Client: My target is the flagellar protein FlbD from Ligilactobacillus, possibly just one domain of it: MIELTAWSGEKFYLNPDMIVRIDERPDTVITLTDGTPIVVKDTAKEAVEKITAYRRLVFSGLLDANATEDDYKSSENDRELGENG

The starting design is a 71-residue minibinder: QPLPKFKALDPNYEVFDPYPLTDLNGNPMYVIRLKKGDKIFGAAGPVDGDYLIAWFIDENGRLREITAKRQ

Predicted complex (target, then binder):
């Protein structure tokens, strides 16, 4: 589930697997698999970021179940190289 | 060209600021604002004849359907 903000300001949770598309014209409209449109305050970029974070969390759970520590010791090095903010 | 006007069947809601969109199949739909007291909601949905059938998240965070008639 991801948390979105309704146009009224109310928080709600949505299964991102139900999302077909996100339009911003100018309101952000999320279209569900059944065709239902939902108007949200989140920008399209914010909604995509939440979906991506959710899917990374799920994928990390699969990697943790199957990964060995020995095969990927460079994750700290990748973080050092990637973060200069 | 003037945008359509809609009146909600539920008298607690006032419809305003409609603008058109197209759904996934190329059929017409509208985005609207709904006013209930001091609260304003964003809603969207298709047109069926003289009626707009729109969906919005209410003040309790629940997905609701509202029907409005073209004036």
């Amino acid at each position: 589930m991801i948390e979105l903000t309704a146009w009224s300001g109310e928080k709600f949770y949505l299964n991102p697997d139900m999302i077909v598309r996100i339009d911003e014209r100018p309101d952000t409209v999320i279209t569900l698999t059944d065709g239902t449109p939902i108007v949200v305050k989140d920008t399209a970029k914010e909604a995509v970021e939440k979906i991506t974070a959710y899917r990374r969390l799920v994928f990390s759970g699969l990697l943790d179940a199957n990964a060995t520590e020995d095969d990927y010791k460079s994750s700290e090095n990748d973080r050092e190289l990637g973060e200069n903010g | 060209q003037p945008l359509p006007k809609f009146k909600a069947l539920d008298p607690n809601y006032e419809v305003f600021d409609p603008y058109p969109l197209t759904d996934l199949n190329g059929n017409p739909m509208y985005v609207i604002r709904l006013k209930k007291g001091d609260k304003i909601f964003g809603a969207a949905g298709p047109v069926d004849g003289d009626y707009l059938i729109a969906w919005f998240i209410d003040e309790n965070g629940r997905l609701r359907e509202i029907t409005a008639k073209r004036q």

Where does it sit?

Consultant: On target strands carrying A6, E10 to F12, V20, R21, V29, T31 and T36 to V39, and on loops carrying W7, S8 and R25 to D27. The binder meets them mostly with its own strands. Every structure and binding outcome here is computed, not measured.

Client: How does the candidate V31A+A43L fare?

Consultant: It comes out far behind the starting design in the prediction, with no reliable placement. Binder V31 lightly contacts target D27, V29 and V39, and binder A43 grazes V39. Alanine may leave a gap or leucine may crowd the site; the pair doesn't separate them.

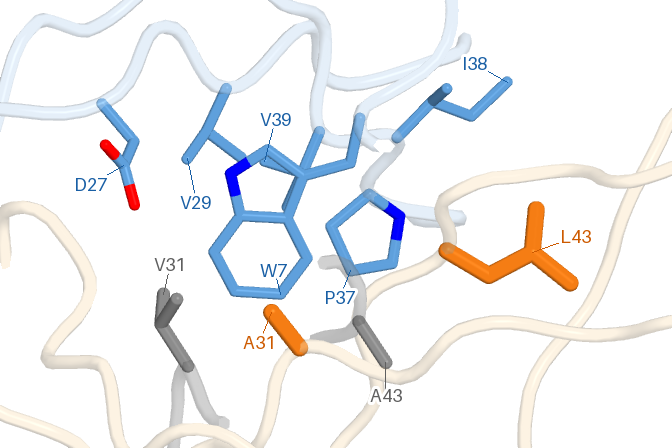
V31A+A43L near target D27, V29 and V39, with old side chains gray, new ones orange and target residues blue. Each close-up shows one of several predicted models, with close polar atoms joined by dashes; some don't hold up in repeat predictions, and the text doesn't count them.

Client: What about R33Y+I57Y?

Consultant: Far behind in the prediction, without a dependable binding mode. Binder R33 lies against target W7 and forms a salt bridge with D27, while binder I57 nestles among target A6, F12 and I38. Tyrosine lacks the charge for the first job and may be too bulky for the second.

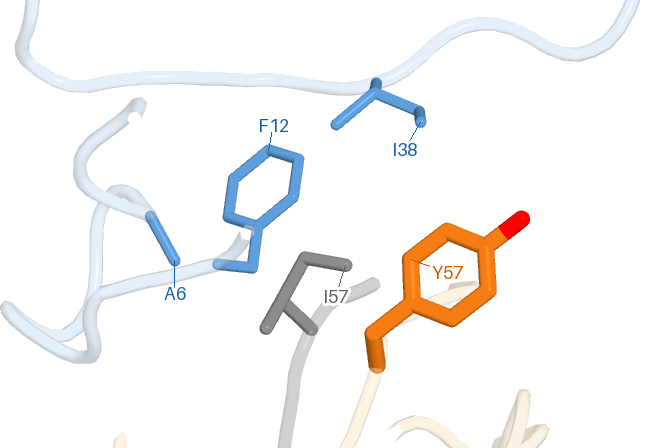
I57Y laid onto the earlier design's pose, with target A6, F12 and I38.

Client: And W55Y?

Consultant: This candidate comes out ahead in the prediction and becomes the best design so far. On the binder's sixth strand, tyrosine rests against target T36 and P37 as tryptophan did, so a smaller aromatic ring seems sufficient. Binder Y19 also gains a hydrogen bond to the backbone of target R25, though the cause of the improvement is unclear.

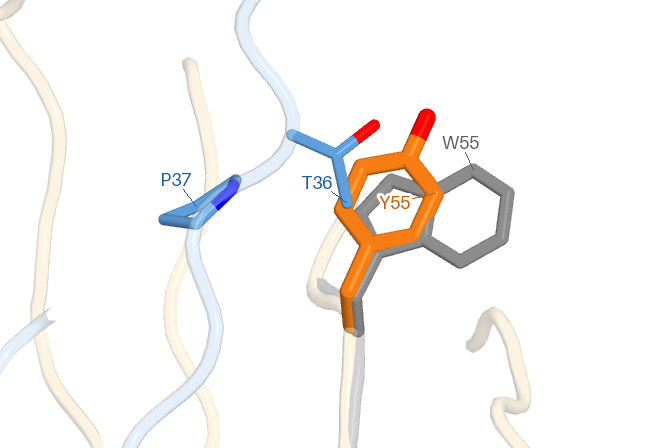
W55Y beside target T36 and P37.

Client: With Y55 in place, what does G42I+G61K do?

Consultant: The prediction puts it far behind and finds no convincing complex. Binder G42 skims target W7 and V39, and binder G61 skims E10, K11 and F12. Replacing glycine with a large side chain could cause a clash or strain the backbone at either spot.

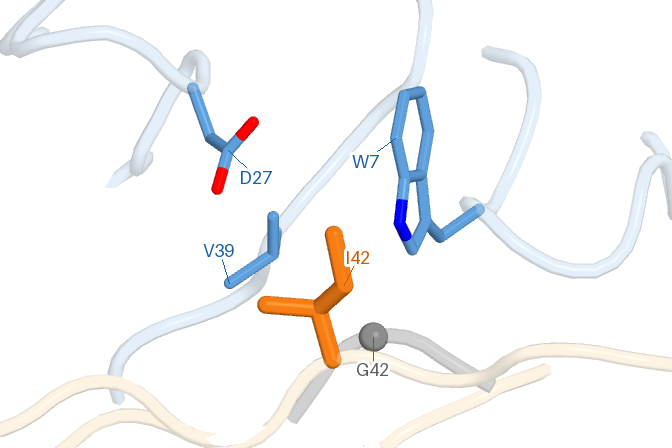
G42I with target W7, D27 and V39.

Client: L24D+R33M+G61E?

Consultant: It falls far behind in the prediction, its placement uncertain. L24, in a binder loop, lies against target V20, R21 and T31, a nonpolar contact that aspartate would serve poorly. Methionine cannot make the salt bridge to target D27, and glutamate at 61 could repel target E10. Any of these might contribute.

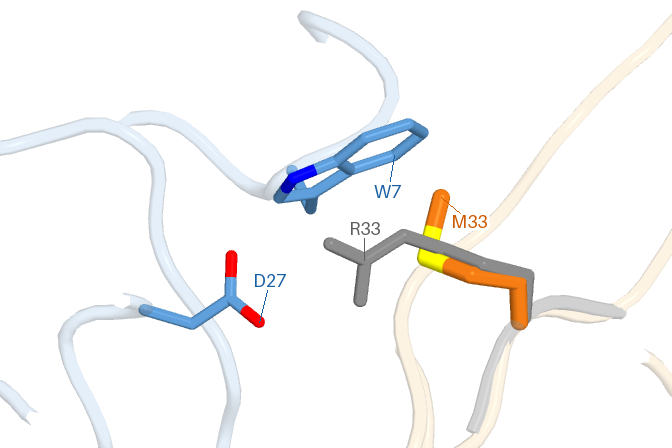
R33M laid onto the earlier design's pose, with target W7 and D27.

Client: How about G45Y?

Consultant: That alone leaves the candidate far behind in the prediction, with no trustworthy fit. G45, on the binder's fifth strand, just brushes target P37. Presumably there is no room for a ring, or the backbone needs glycine's flexibility.

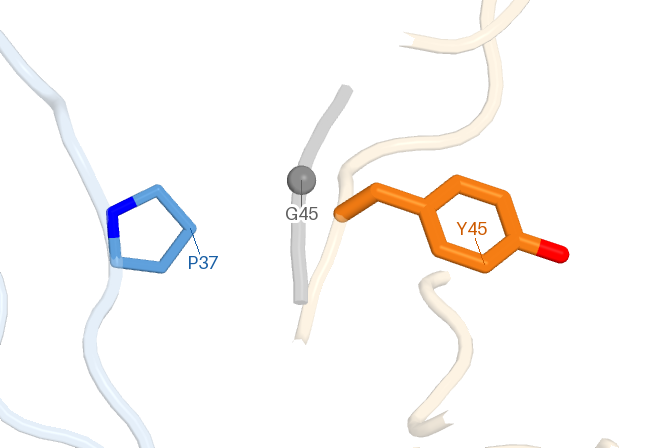
G45Y next to target P37.

Client: What happens with R33H+L63Y?

Consultant: It comes out far behind in the prediction. Histidine still meets target W7, but offers D27 a hydrogen bond in place of the salt bridge. Binder L63 sat against target I38, which tyrosine hardly reaches. Binder I57 also loses I38, and binder Y19 loses target P26, so the interface appears to loosen in several places.

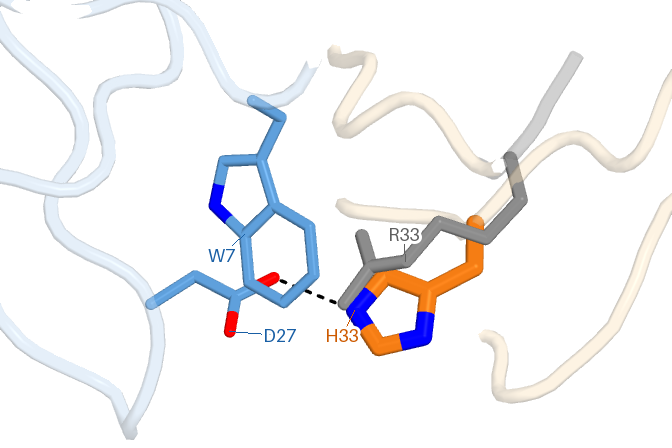
R33H with target W7 and D27.

Client: And F41Y+G61A?

Consultant: Ahead in the prediction, so both substitutions join the best design so far. Binder Y41 keeps phenylalanine's contact with target S8, adding a hydroxyl that may suit this polar loop. Binder A61 remains in light contact with target E10 and K11. The contacts change too little to explain the gain or credit either substitution.

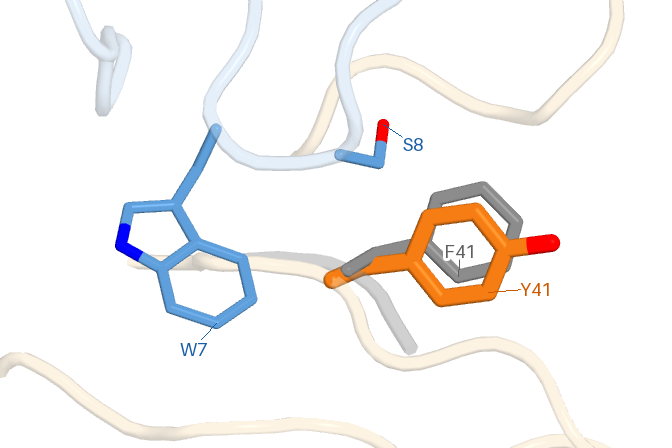
F41Y beside target W7 and S8.

Client: What does R33M do by itself?

Consultant: The candidate drops far behind in the prediction, and no reliable arrangement emerges. Methionine is long and flexible like arginine and could plausibly lie along target W7, but it cannot pair with D27. That points to the positive charge as important, consistent with the tyrosine and histidine candidates.

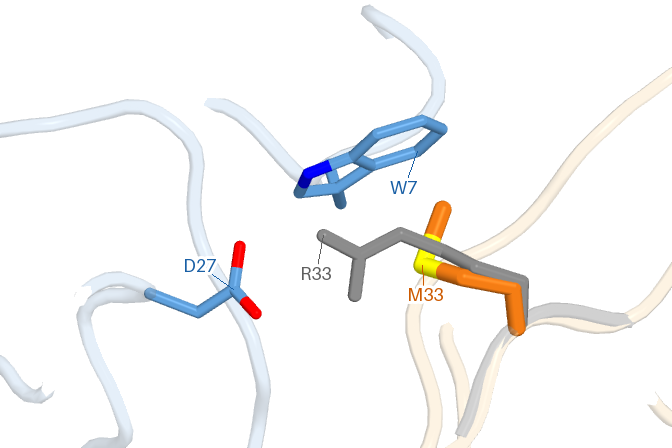
R33M laid onto the earlier design's pose, near target W7 and D27.

Client: I40P+P46S+E59A?

Consultant: The prediction places it ahead, making it the best design so far. Binder P40 rests on target W7 as isoleucine did; proline often sits well against aromatic rings. Binder position 46 has no consistent target contact either way. Loop residue 59 still grazes target E10, and alanine may relieve repulsion between glutamates. Binder V31 now settles against target P26 and binder A61 against E10, while binder Y19 gives up its hydrogen bonds and packing with target D27. No single substitution can claim the gain.

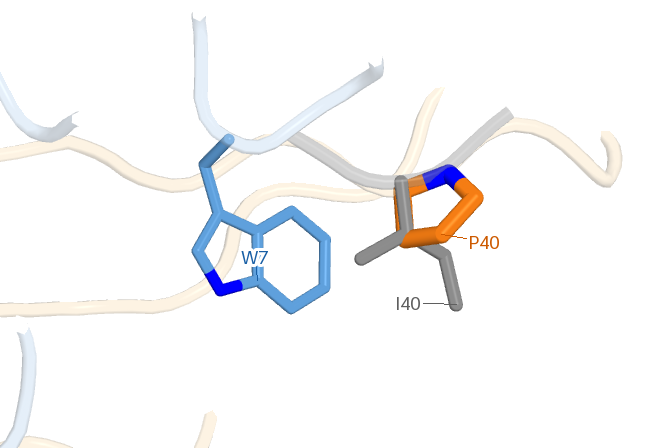
I40P against target W7.

Client: Building on that, A43G+I57S?

Consultant: It lands far behind in the prediction, with no credible docking. Serine would withdraw binder I57's nonpolar bulk from target A6, F12 and I38. Glycine removes the methyl near target V39 and may also destabilize the binder's strand.

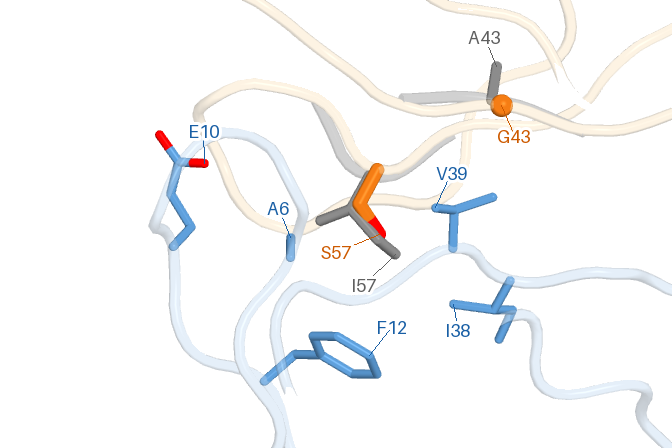
I57S+A43G with target A6, E10, F12, I38 and V39.

Client: What about V31S?

Consultant: Far behind in the prediction. Valine, on the binder's fourth strand, fits against target P26, whereas serine only brushes it. Binder A61 also loses its hold on target E10, and a new hydrogen bond from binder K39 to the backbone of target S8 doesn't compensate. Valine's nonpolar, strand-favoring side chain probably matters.

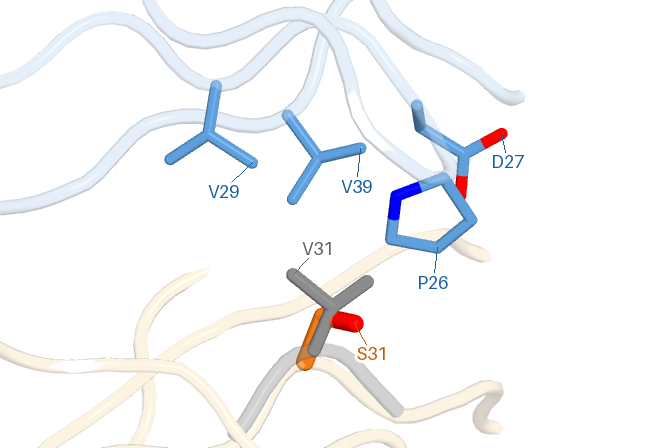
V31S near target P26, D27, V29 and V39.

Client: Y19R+D58S+L63I?

Consultant: This one comes out behind in the prediction. Binder position 19 trades its contact with target P26 for a salt bridge to D27, binder I63 sits closer against target I38, and binder 58 still only skims E10. Binder L21 gains target R25. However, binder T22 loses its backbone hydrogen bond to target R21, and binder V31 and A61 slip from P26 and E10. Those losses may outweigh the additions.

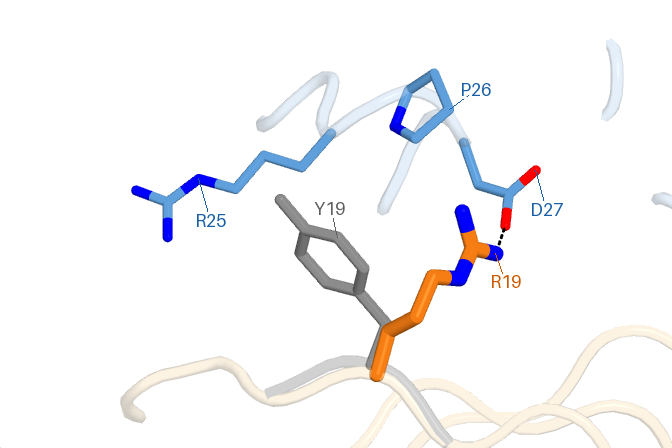
Y19R with target R25, P26 and D27.

Client: And Y19H+A44S+I57Y?

Consultant: The prediction has it far behind, with no settled position on the target. Histidine offers target P26 a smaller ring, and serine puts a polar group where binder A44 meets target P37. Tyrosine may again overfill I57's niche, though that substitution never appears alone.

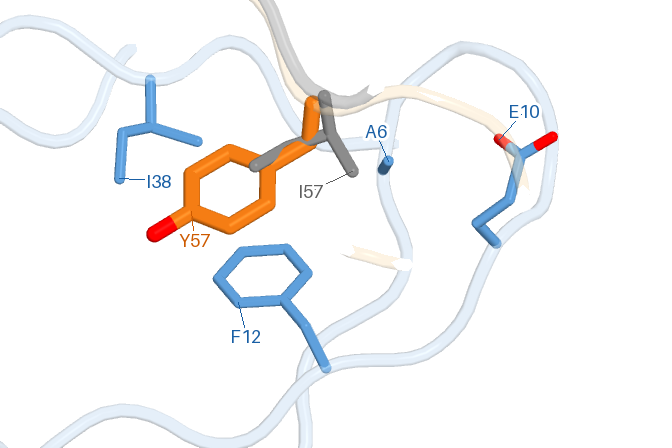
I57Y laid onto the earlier design's pose, with target A6, E10, F12 and I38.

Client: How does Y19K+L24I+A43V do?

Consultant: It trails far behind in the prediction, lacking a believable complex. Lysine removes the ring facing target P26. Isoleucine reshapes the contact with target V20, R21 and T31, and valine adds bulk near target V39. Even conservative substitutions may disturb a close fit, but the responsibility can't be assigned.

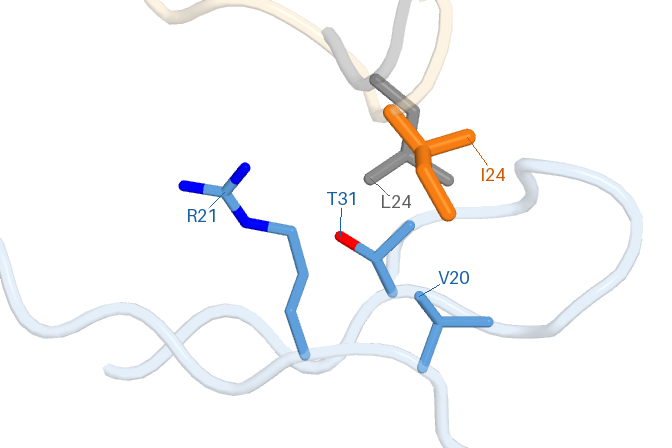
L24I among target V20, R21 and T31.

Client: V31Q+Y41W?

Consultant: It comes out far behind in the prediction. Binder Q31 leaves target P26, hydrogen-bonds to D27 and lies against D27 and V39. Binder W41 still meets target S8, binder Y19 gains target R25, and binder A61 loses E10. The contacts don't readily explain so large a drop, although serine at 31 also weakened the P26 contact.

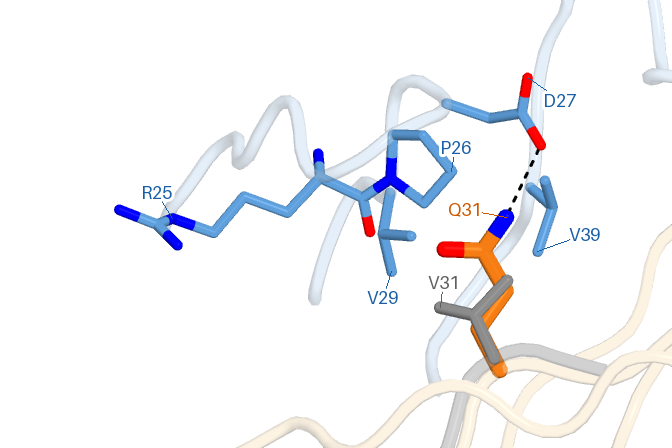
V31Q with target R25, P26, D27, V29 and V39.

Client: Which design is best overall?

Consultant: The one carrying W55Y+F41Y+G61A+I40P+P46S+E59A. It comes out far ahead of the start in the prediction, with a confidently modelled interface: QPLPKFKALDPNYEVFDPYPLTDLNGNPMYVIRLKKGDKPYGAAGSVDGDYLIAYFIDANARLREITAKRQ

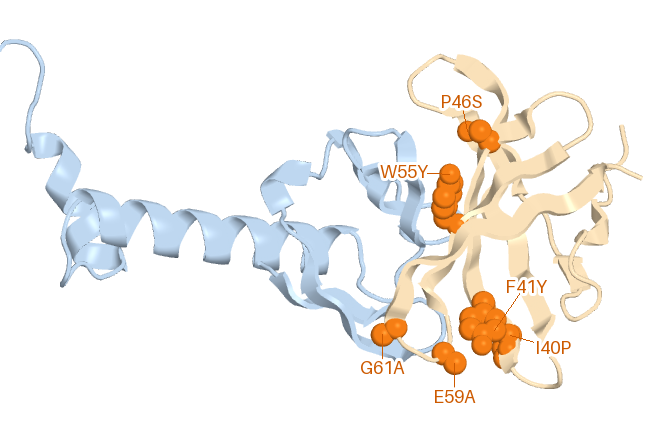
The whole final complex, with the target pale blue, the binder pale orange and side chains that differ from the start as orange spheres.

Client: So what does this target want from a binder?

Consultant: The predictions favor arginine at binder 33, spanning target W7 and D27, and valine at 31 against target P26; single substitutions support both. They also favor tyrosine at binder 55 over target T36 and P37, and glycine at 45.

With less direct support, they favor nonpolar binder side chains: I57 at target A6, F12 and I38, L24 at V20, R21 and T31, and M29 and A44 at P37. The binder's Y19, P40 and Y41 supply rings against target P26, W7 and S8, respectively. Binder K39 forms a salt bridge with target E10, and binder T22 makes a backbone hydrogen bond to target R21.

The predictions argue against removing the charge at binder 33, making 31 polar or putting a large ring at 45. From combined substitutions only, they also discourage bulk at 42, 43 and 61, and serine or tyrosine at 57.